Student: The target is a DUF2493 domain-containing protein from Xanthocytophaga, possibly just one domain of it: MRLAITGSRSIQECAELQEELERLPITEMIHGGAAGVDQLAAAWAISKGIKVTEIKPDYTTYGAGAPHIRNSEIVKQADKVLACWDGESKGTASTIKKAEANGKLLKVITYKPEKQIEQPPEQLELW

The starting design is a 64-residue minibinder: QPPLDEEAFAAVRQFARVIIRQIREARAAGDRREARRLRDILDQYYRQKGVVPADLERLRPLYQ

Computed backbone of the complex, before any changes:
Amino acid sequence: MRLAITGSRSIQECAELQEELERLPITEMIHGGAAGVDQLAAAWAISKGIKVTEIKPDYTTYGAGAPHIRNSEIVKQADKVLACWDGESKGTASTIKKAEANGKLLKVITYKPEKQIEQPPEQLELW
Amino acid sequence: QPPLDEEAFAAVRQFARVIIRQIREARAAGDRREARRLRDILDQYYRQKGVVPADLERLRPLYQ
């Protein structure tokens, strides 16, 4: 299966993404070369000996429309699309819609990036 | 050779972080062959992406 990966730049770790990838019969991984999810998936796939294809925006040819053209090409080349989305990034939402419209959307993993929140010690003293 | 732009550097850093963690895990498990295989993958990736010594210096914290 040729699997396209799309996802939020904000996501730098996601165990559920790796778990889903390990369940799938992937022969090629296709991604957009963006930071975040694309790099997590690409590194995983290369470490498993899976063919990885990177499709970057062609700003020289398409100018400001390059990311949209690139995302449509990713969906076109793939058999299925797996998304890992922070619930907010618009580029990922747009690619999810393209995959859905083409009957290729496999799954959307919704993941909020982990944030460090300092808690005062007194909030932990409930005894 | 010019250093990577910030977008390209961010992507390289994230890829490298995943592979370096796997290298550490392989070394911790005593699997020296796997650690070397992963290092060769990372080195080839750096060449493919045009990583230069200035970029490698910025990546140094990942190896710690």

Where do they meet?

Tutor: The site centers on a target helix running through Gln39, Leu40, Ala42, Ala43, Ile46 and Ser47, flanked by loops and by Glu54 on a strand. The structures and binding effects are all predictions rather than measurements, and may be mistaken.

The binder's first helix lays Phe15, Val18 and Ile19 on the nonpolar middle of the site. Its Ala11 and Gln14 sit by target Gln39, while Glu7 pairs with target Arg9, and Arg17 and Arg21 with target Glu13. The second helix brings Arg37, Leu38 and Ile41 to target Ile46 and Ser47, and Lys49 to target Glu54.

Student: What happens in the first round, with tyrosine in place of the binder's Phe15?

Tutor: Predicted affinity is far lower, so the starting design remains the incumbent, the best so far. Phe15 rests against target Ala42, Ala43 and Ile46, whereas the variant has no reliable bound arrangement. The added hydroxyl probably lacks room or a hydrogen-bond partner on that nonpolar patch.

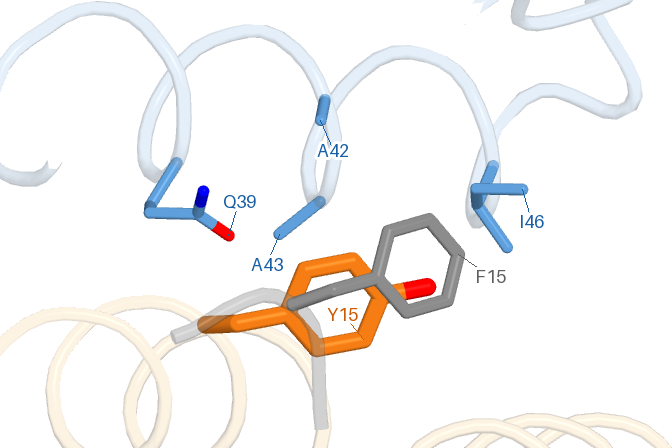
Tyrosine (orange) in place of binder Phe15 (gray), with target Gln39, Ala42, Ala43 and Ile46 in blue. In every panel, a dashed line is a polar contact in that particular model; a bond that most other predictions lack is treated as absent in the text.

Student: And isoleucine in place of Lys49, on the binder's second helix?

Tutor: That is a far poorer predicted binder than the incumbent. Lys49 forms a salt bridge with target Glu54, although it also lies near the like charge of target Lys56. Isoleucine removes both attraction and repulsion, and the binder cannot be placed with confidence, suggesting that the attraction matters more.

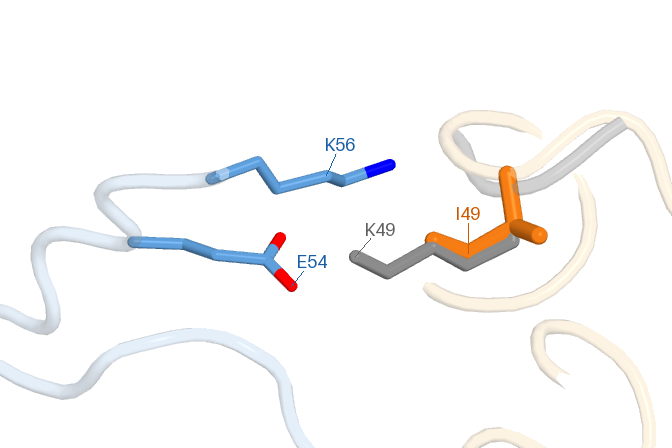
Isoleucine in place of binder Lys49, overlaid on the incumbent's pose beside target Glu54 and Lys56.

Student: What about reversing the charge, with glutamate in place of Lys49?

Tutor: Predicted affinity is far lower, and no dependable complex emerges. Glutamate could in principle pair with target Lys56, but it puts a negative charge where lysine pairs with target Glu54, likely turning attraction into repulsion.

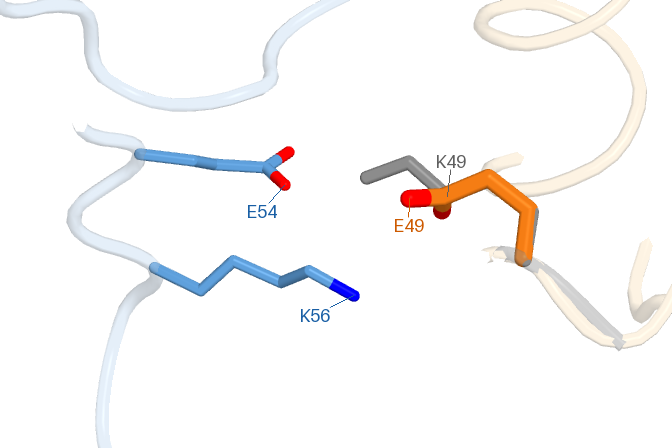
Glutamate in place of binder Lys49, overlaid on the incumbent's pose beside target Glu54 and Lys56.

Student: How does aspartate in place of Lys49 fare?

Tutor: It too is a much poorer predicted binder, with no clear position on the target. A shorter acid still cannot replace lysine's salt bridge to target Glu54.

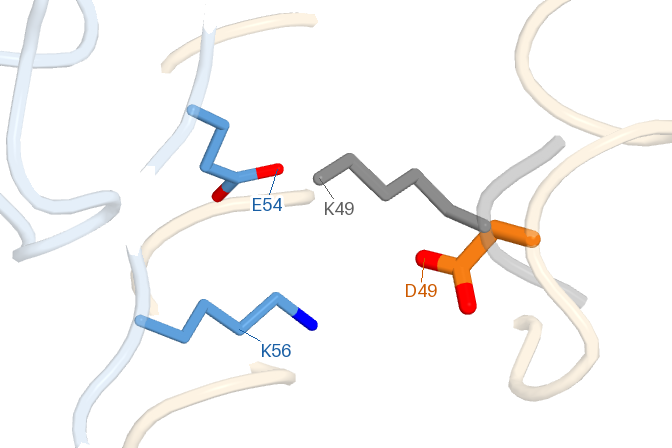
Aspartate in place of binder Lys49, overlaid on the incumbent's pose beside target Glu54 and Lys56.

Student: And tyrosine in place of Lys49?

Tutor: Predicted affinity is again far lower, so Lys49 stays. Tyrosine can donate a hydrogen bond but has no positive charge, and the variant's placement is uncertain. With aliphatic, acidic and aromatic replacements faring alike, the simplest inference is that the pairing with target Glu54 anchors this helix.

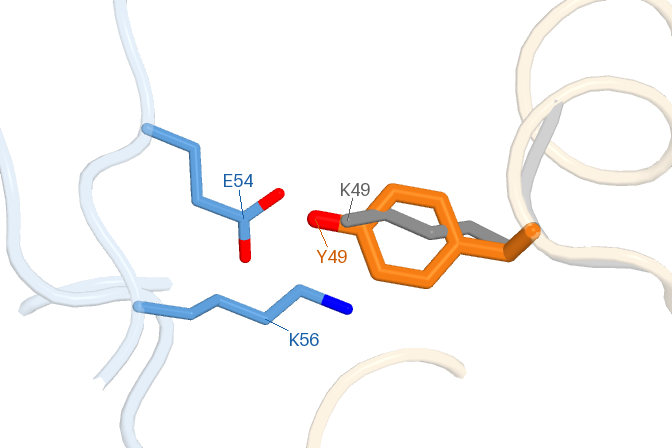
Tyrosine in place of binder Lys49, overlaid on the incumbent's pose beside target Glu54 and Lys56.

Student: On the same binder helix, what does valine in place of Ile41 do?

Tutor: It makes a poorer predicted binder, and the change is dropped. Both side chains lean on target Ile46. Valine is a carbon smaller, so it may cover that hydrophobic neighbor less fully, though the contacts alone do not explain the difference.

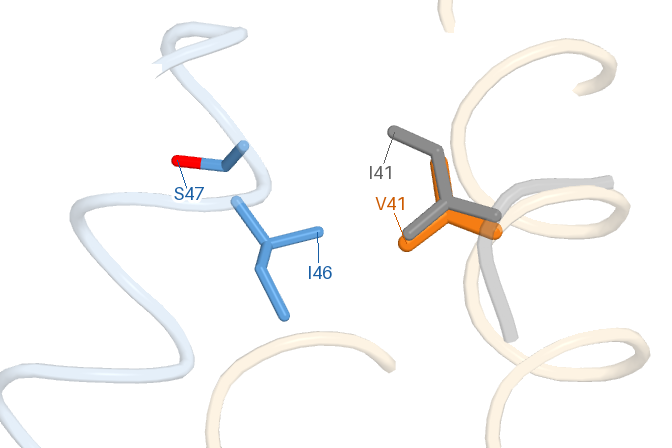
Valine in place of binder Ile41, with target Ile46 and Ser47.

Student: What about histidine in place of Gln22, on the binder's first helix?

Tutor: Predicted affinity is lower, so Gln22 is kept. Glutamine only grazes target Ser47, while histidine presses against it and the binder shifts position. Accommodating the rigid ring may disturb the fit elsewhere, so closer local contact need not mean a better interface.

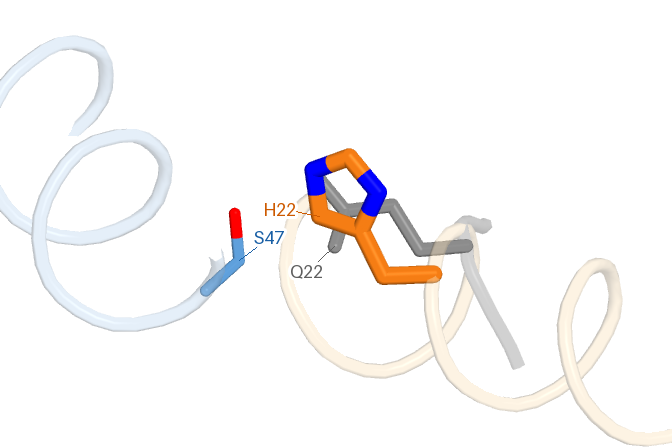
Histidine in place of binder Gln22, with target Ser47.

Student: And leucine in place of the binder's Gln14?

Tutor: This is a better predicted binder, and it becomes the incumbent. Gln14 lies against target Ala35 and Gln39 and hydrogen-bonds to the backbone of target Gly36. Leucine gives up that bond and nestles against target Gln12 and Gly36. A nonpolar side chain is cheaper to take out of water than an amide, which may outweigh the lost bond.

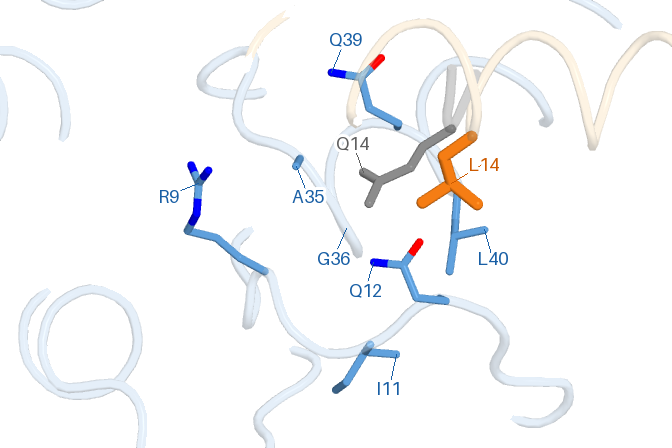
Leucine in place of binder Gln14, with target residues including Gln12, Ala35, Gly36 and Gln39.

Student: Building on that design, what comes of lysine in place of Leu14?

Tutor: Predicted affinity is far lower, and Leu14 stays. Leucine's fit against target Gln12 and Gly36 gives way to a complex too uncertain to interpret. Lysine is long and charged, and probably hard to accommodate between these target loops.

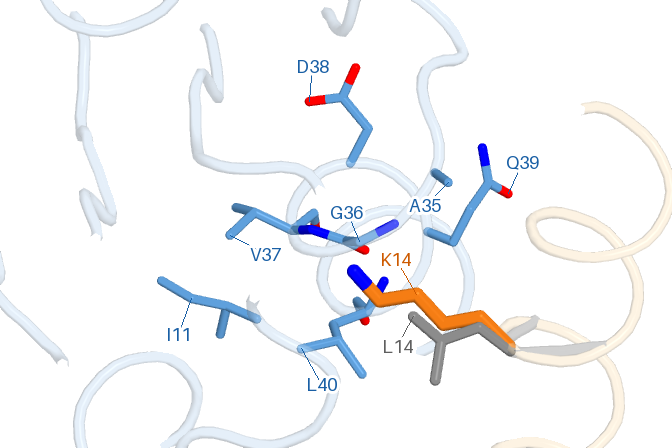
Lysine in place of binder Leu14, overlaid on the incumbent's pose near target Ile11 and Ala35 through Leu40.

Student: One turn along the binder helix, how about arginine in place of Val18?

Tutor: The result is a far poorer predicted binder, so the incumbent stands. Valine sits on target Leu40 and Ala43, a hydrophobic surface suited to a compact side chain. With arginine there is no trustworthy binding arrangement, plausibly because it forces both bulk and charge into the middle of the interface.

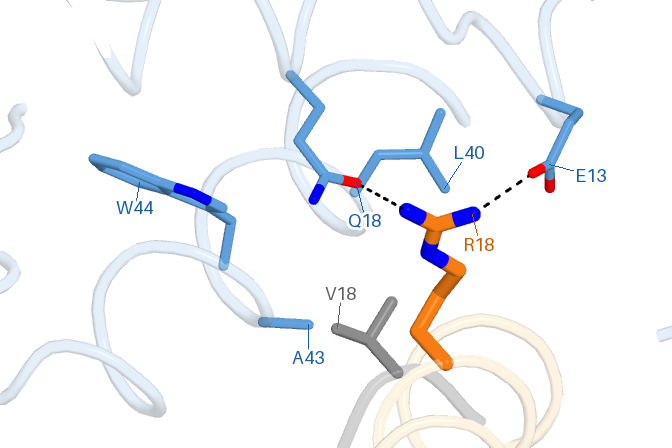
Arginine in place of binder Val18, with target residues including Leu40, Ala43 and Trp44.

Student: What does methionine in place of the binder's Ile19 give?

Tutor: Lower predicted affinity, so Ile19 remains. Either residue touches target Ala43, but with methionine the binder's Gln22 loses a hydrogen bond to target Ser47 that it makes in the incumbent. The stiffer, branched isoleucine may hold this stretch of the first helix in better alignment.

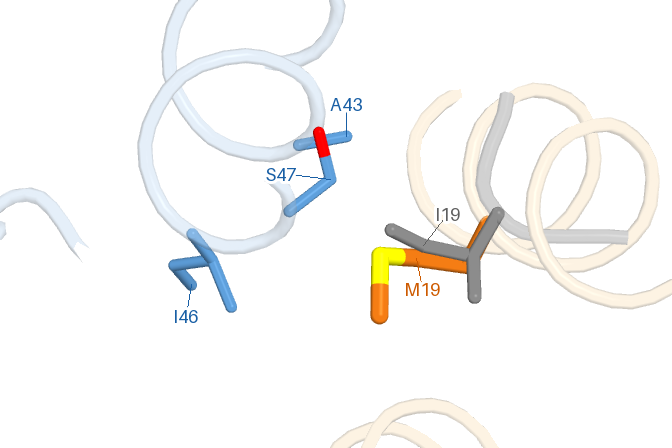
Methionine in place of binder Ile19, with target Ala43, Ile46 and Ser47.

Student: And histidine in place of Arg21, on that same helix?

Tutor: Predicted affinity is about the same, and the incumbent keeps Arg21. Arginine forms a salt bridge with target Glu13, whereas histidine makes no lasting contact, and the binder's Arg17 also loses its bridge to Glu13. These pairings seem to contribute little, perhaps because surrounding water screens the charges.

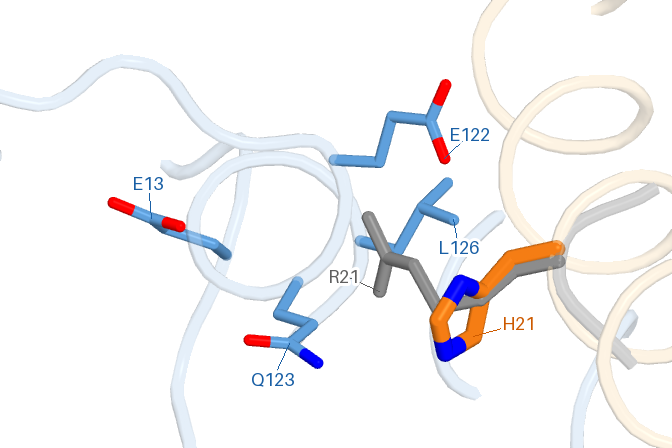
Histidine in place of binder Arg21, with target Glu13, Glu122, Gln123 and Leu126.

Student: On the binder's second helix, what happens with glutamate in place of Arg37?

Tutor: That design is a far poorer predicted binder and is set aside. Arg37 hydrogen-bonds to the backbone of target Ser47, while the variant finds no convincing placement. Glutamate cannot donate a hydrogen bond to a backbone carbonyl, and its charge may be unwelcome near the end of the target helix, where such oxygens are exposed.

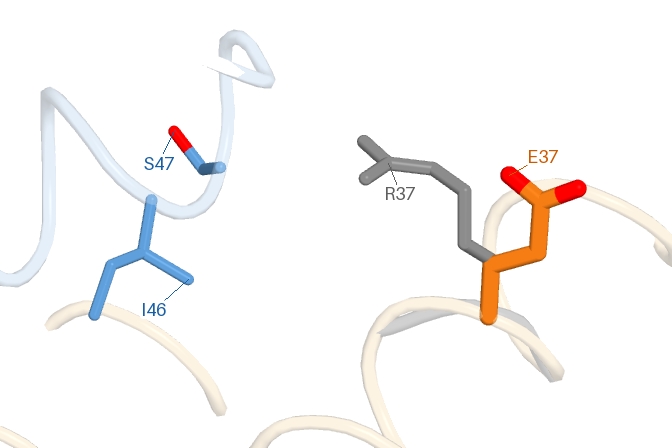
Glutamate in place of binder Arg37, overlaid on the incumbent's pose beside target Ile46 and Ser47.

Student: How does tyrosine in place of Phe15 fare now that the binder carries Leu14?

Tutor: Predicted affinity is far lower here too, so Phe15 is retained. Phenylalanine still covers target Ala42, Ala43 and Ile46, and tyrosine again leaves the complex unresolved. Seeing this in both backgrounds strengthens the inference that the patch does not accept the hydroxyl.

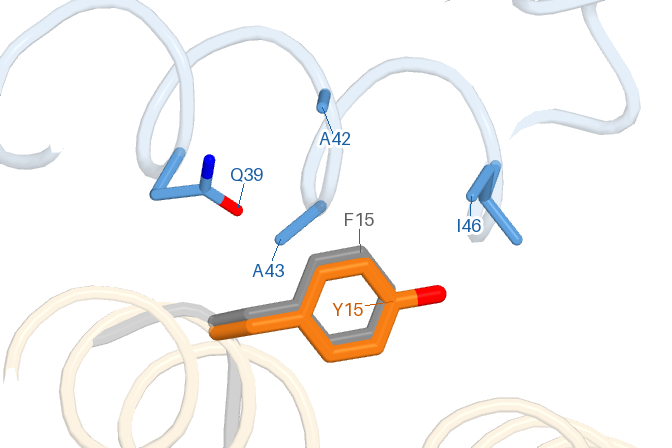
Tyrosine in place of binder Phe15, overlaid on the incumbent's pose with target Gln39, Ala42, Ala43 and Ile46.

Student: What about glutamate in place of Ala11, early in the binder's first helix?

Tutor: It is a poorer predicted binder, and Ala11 stays. Alanine fits against target Ala35 and Gln39, while glutamate keeps only Gln39. The binder's Ile19 gains contact with target Ser47, but its Glu7, Leu14 and Phe15 lose their respective contacts with target Arg9, Gly36 and Ala42. The larger, charged side chain probably nudges the helix out of its seat.

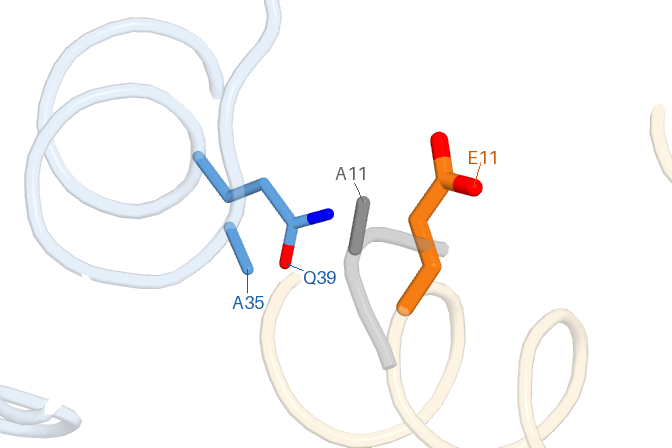
Glutamate in place of binder Ala11, with target Ala35 and Gln39.

Student: And the round with threonine in place of the binder's Leu14?

Tutor: Predicted affinity is higher, making this the incumbent. Where leucine rests on target Gln12 and Gly36, threonine hydrogen-bonds to Gln12 and fits against target Gln39 and Leu40. Its hydroxyl and methyl groups seem to suit this partly polar, partly hydrophobic spot. The gain comes despite the loss of the salt bridge between binder Glu7 and target Arg9.

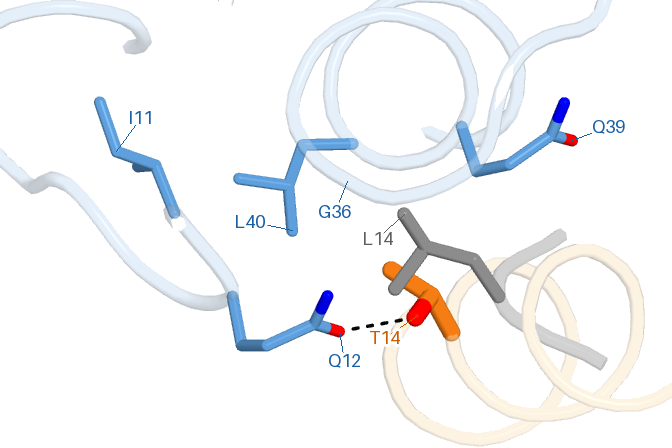
Threonine in place of binder Leu14, with target Ile11, Gln12, Gly36, Gln39 and Leu40.

Student: Which design is best overall?

Tutor: That one, a far better predicted binder than the start, although it differs only by threonine in place of Gln14: QPPLDEEAFAAVRTFARVIIRQIREARAAGDRREARRLRDILDQYYRQKGVVPADLERLRPLYQ

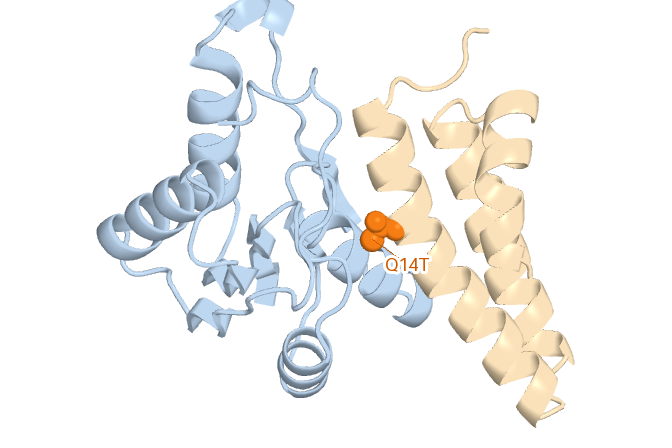
The whole final complex, with the target pale blue, the binder pale orange and its Thr14 side chain as orange spheres.

Student: So what does this target want from a binder?

Tutor: The predictions favor a nonpolar core of binder Phe15, Val18, Ile19 and Ile41 over target Leu40, Ala42, Ala43 and Ile46. Beside it, they favor a small Ala11 and a compact, uncharged residue at binder position 14, where threonine is the best of those tried.

Around that core, they favor the binder's positive Lys49 facing target Glu54, and Arg37 donating a hydrogen bond to the backbone of target Ser47. In the final model, binder Gln22 and Leu38 also meet Ser47, and binder Tyr45 hydrogen-bonds to target Gln39, though no round tests Leu38 or Tyr45. Salt bridges to target Arg9 and Glu13 appear dispensable.

For higher predicted affinity, avoid a hydroxyl on the ring at binder position 15, large charged residues at 11, 14 or 18, an acid at 37 and loss of the positive charge at 49. Even the milder changes, to methionine at 19, histidine at 22 or valine at 41, give poorer predicted binders.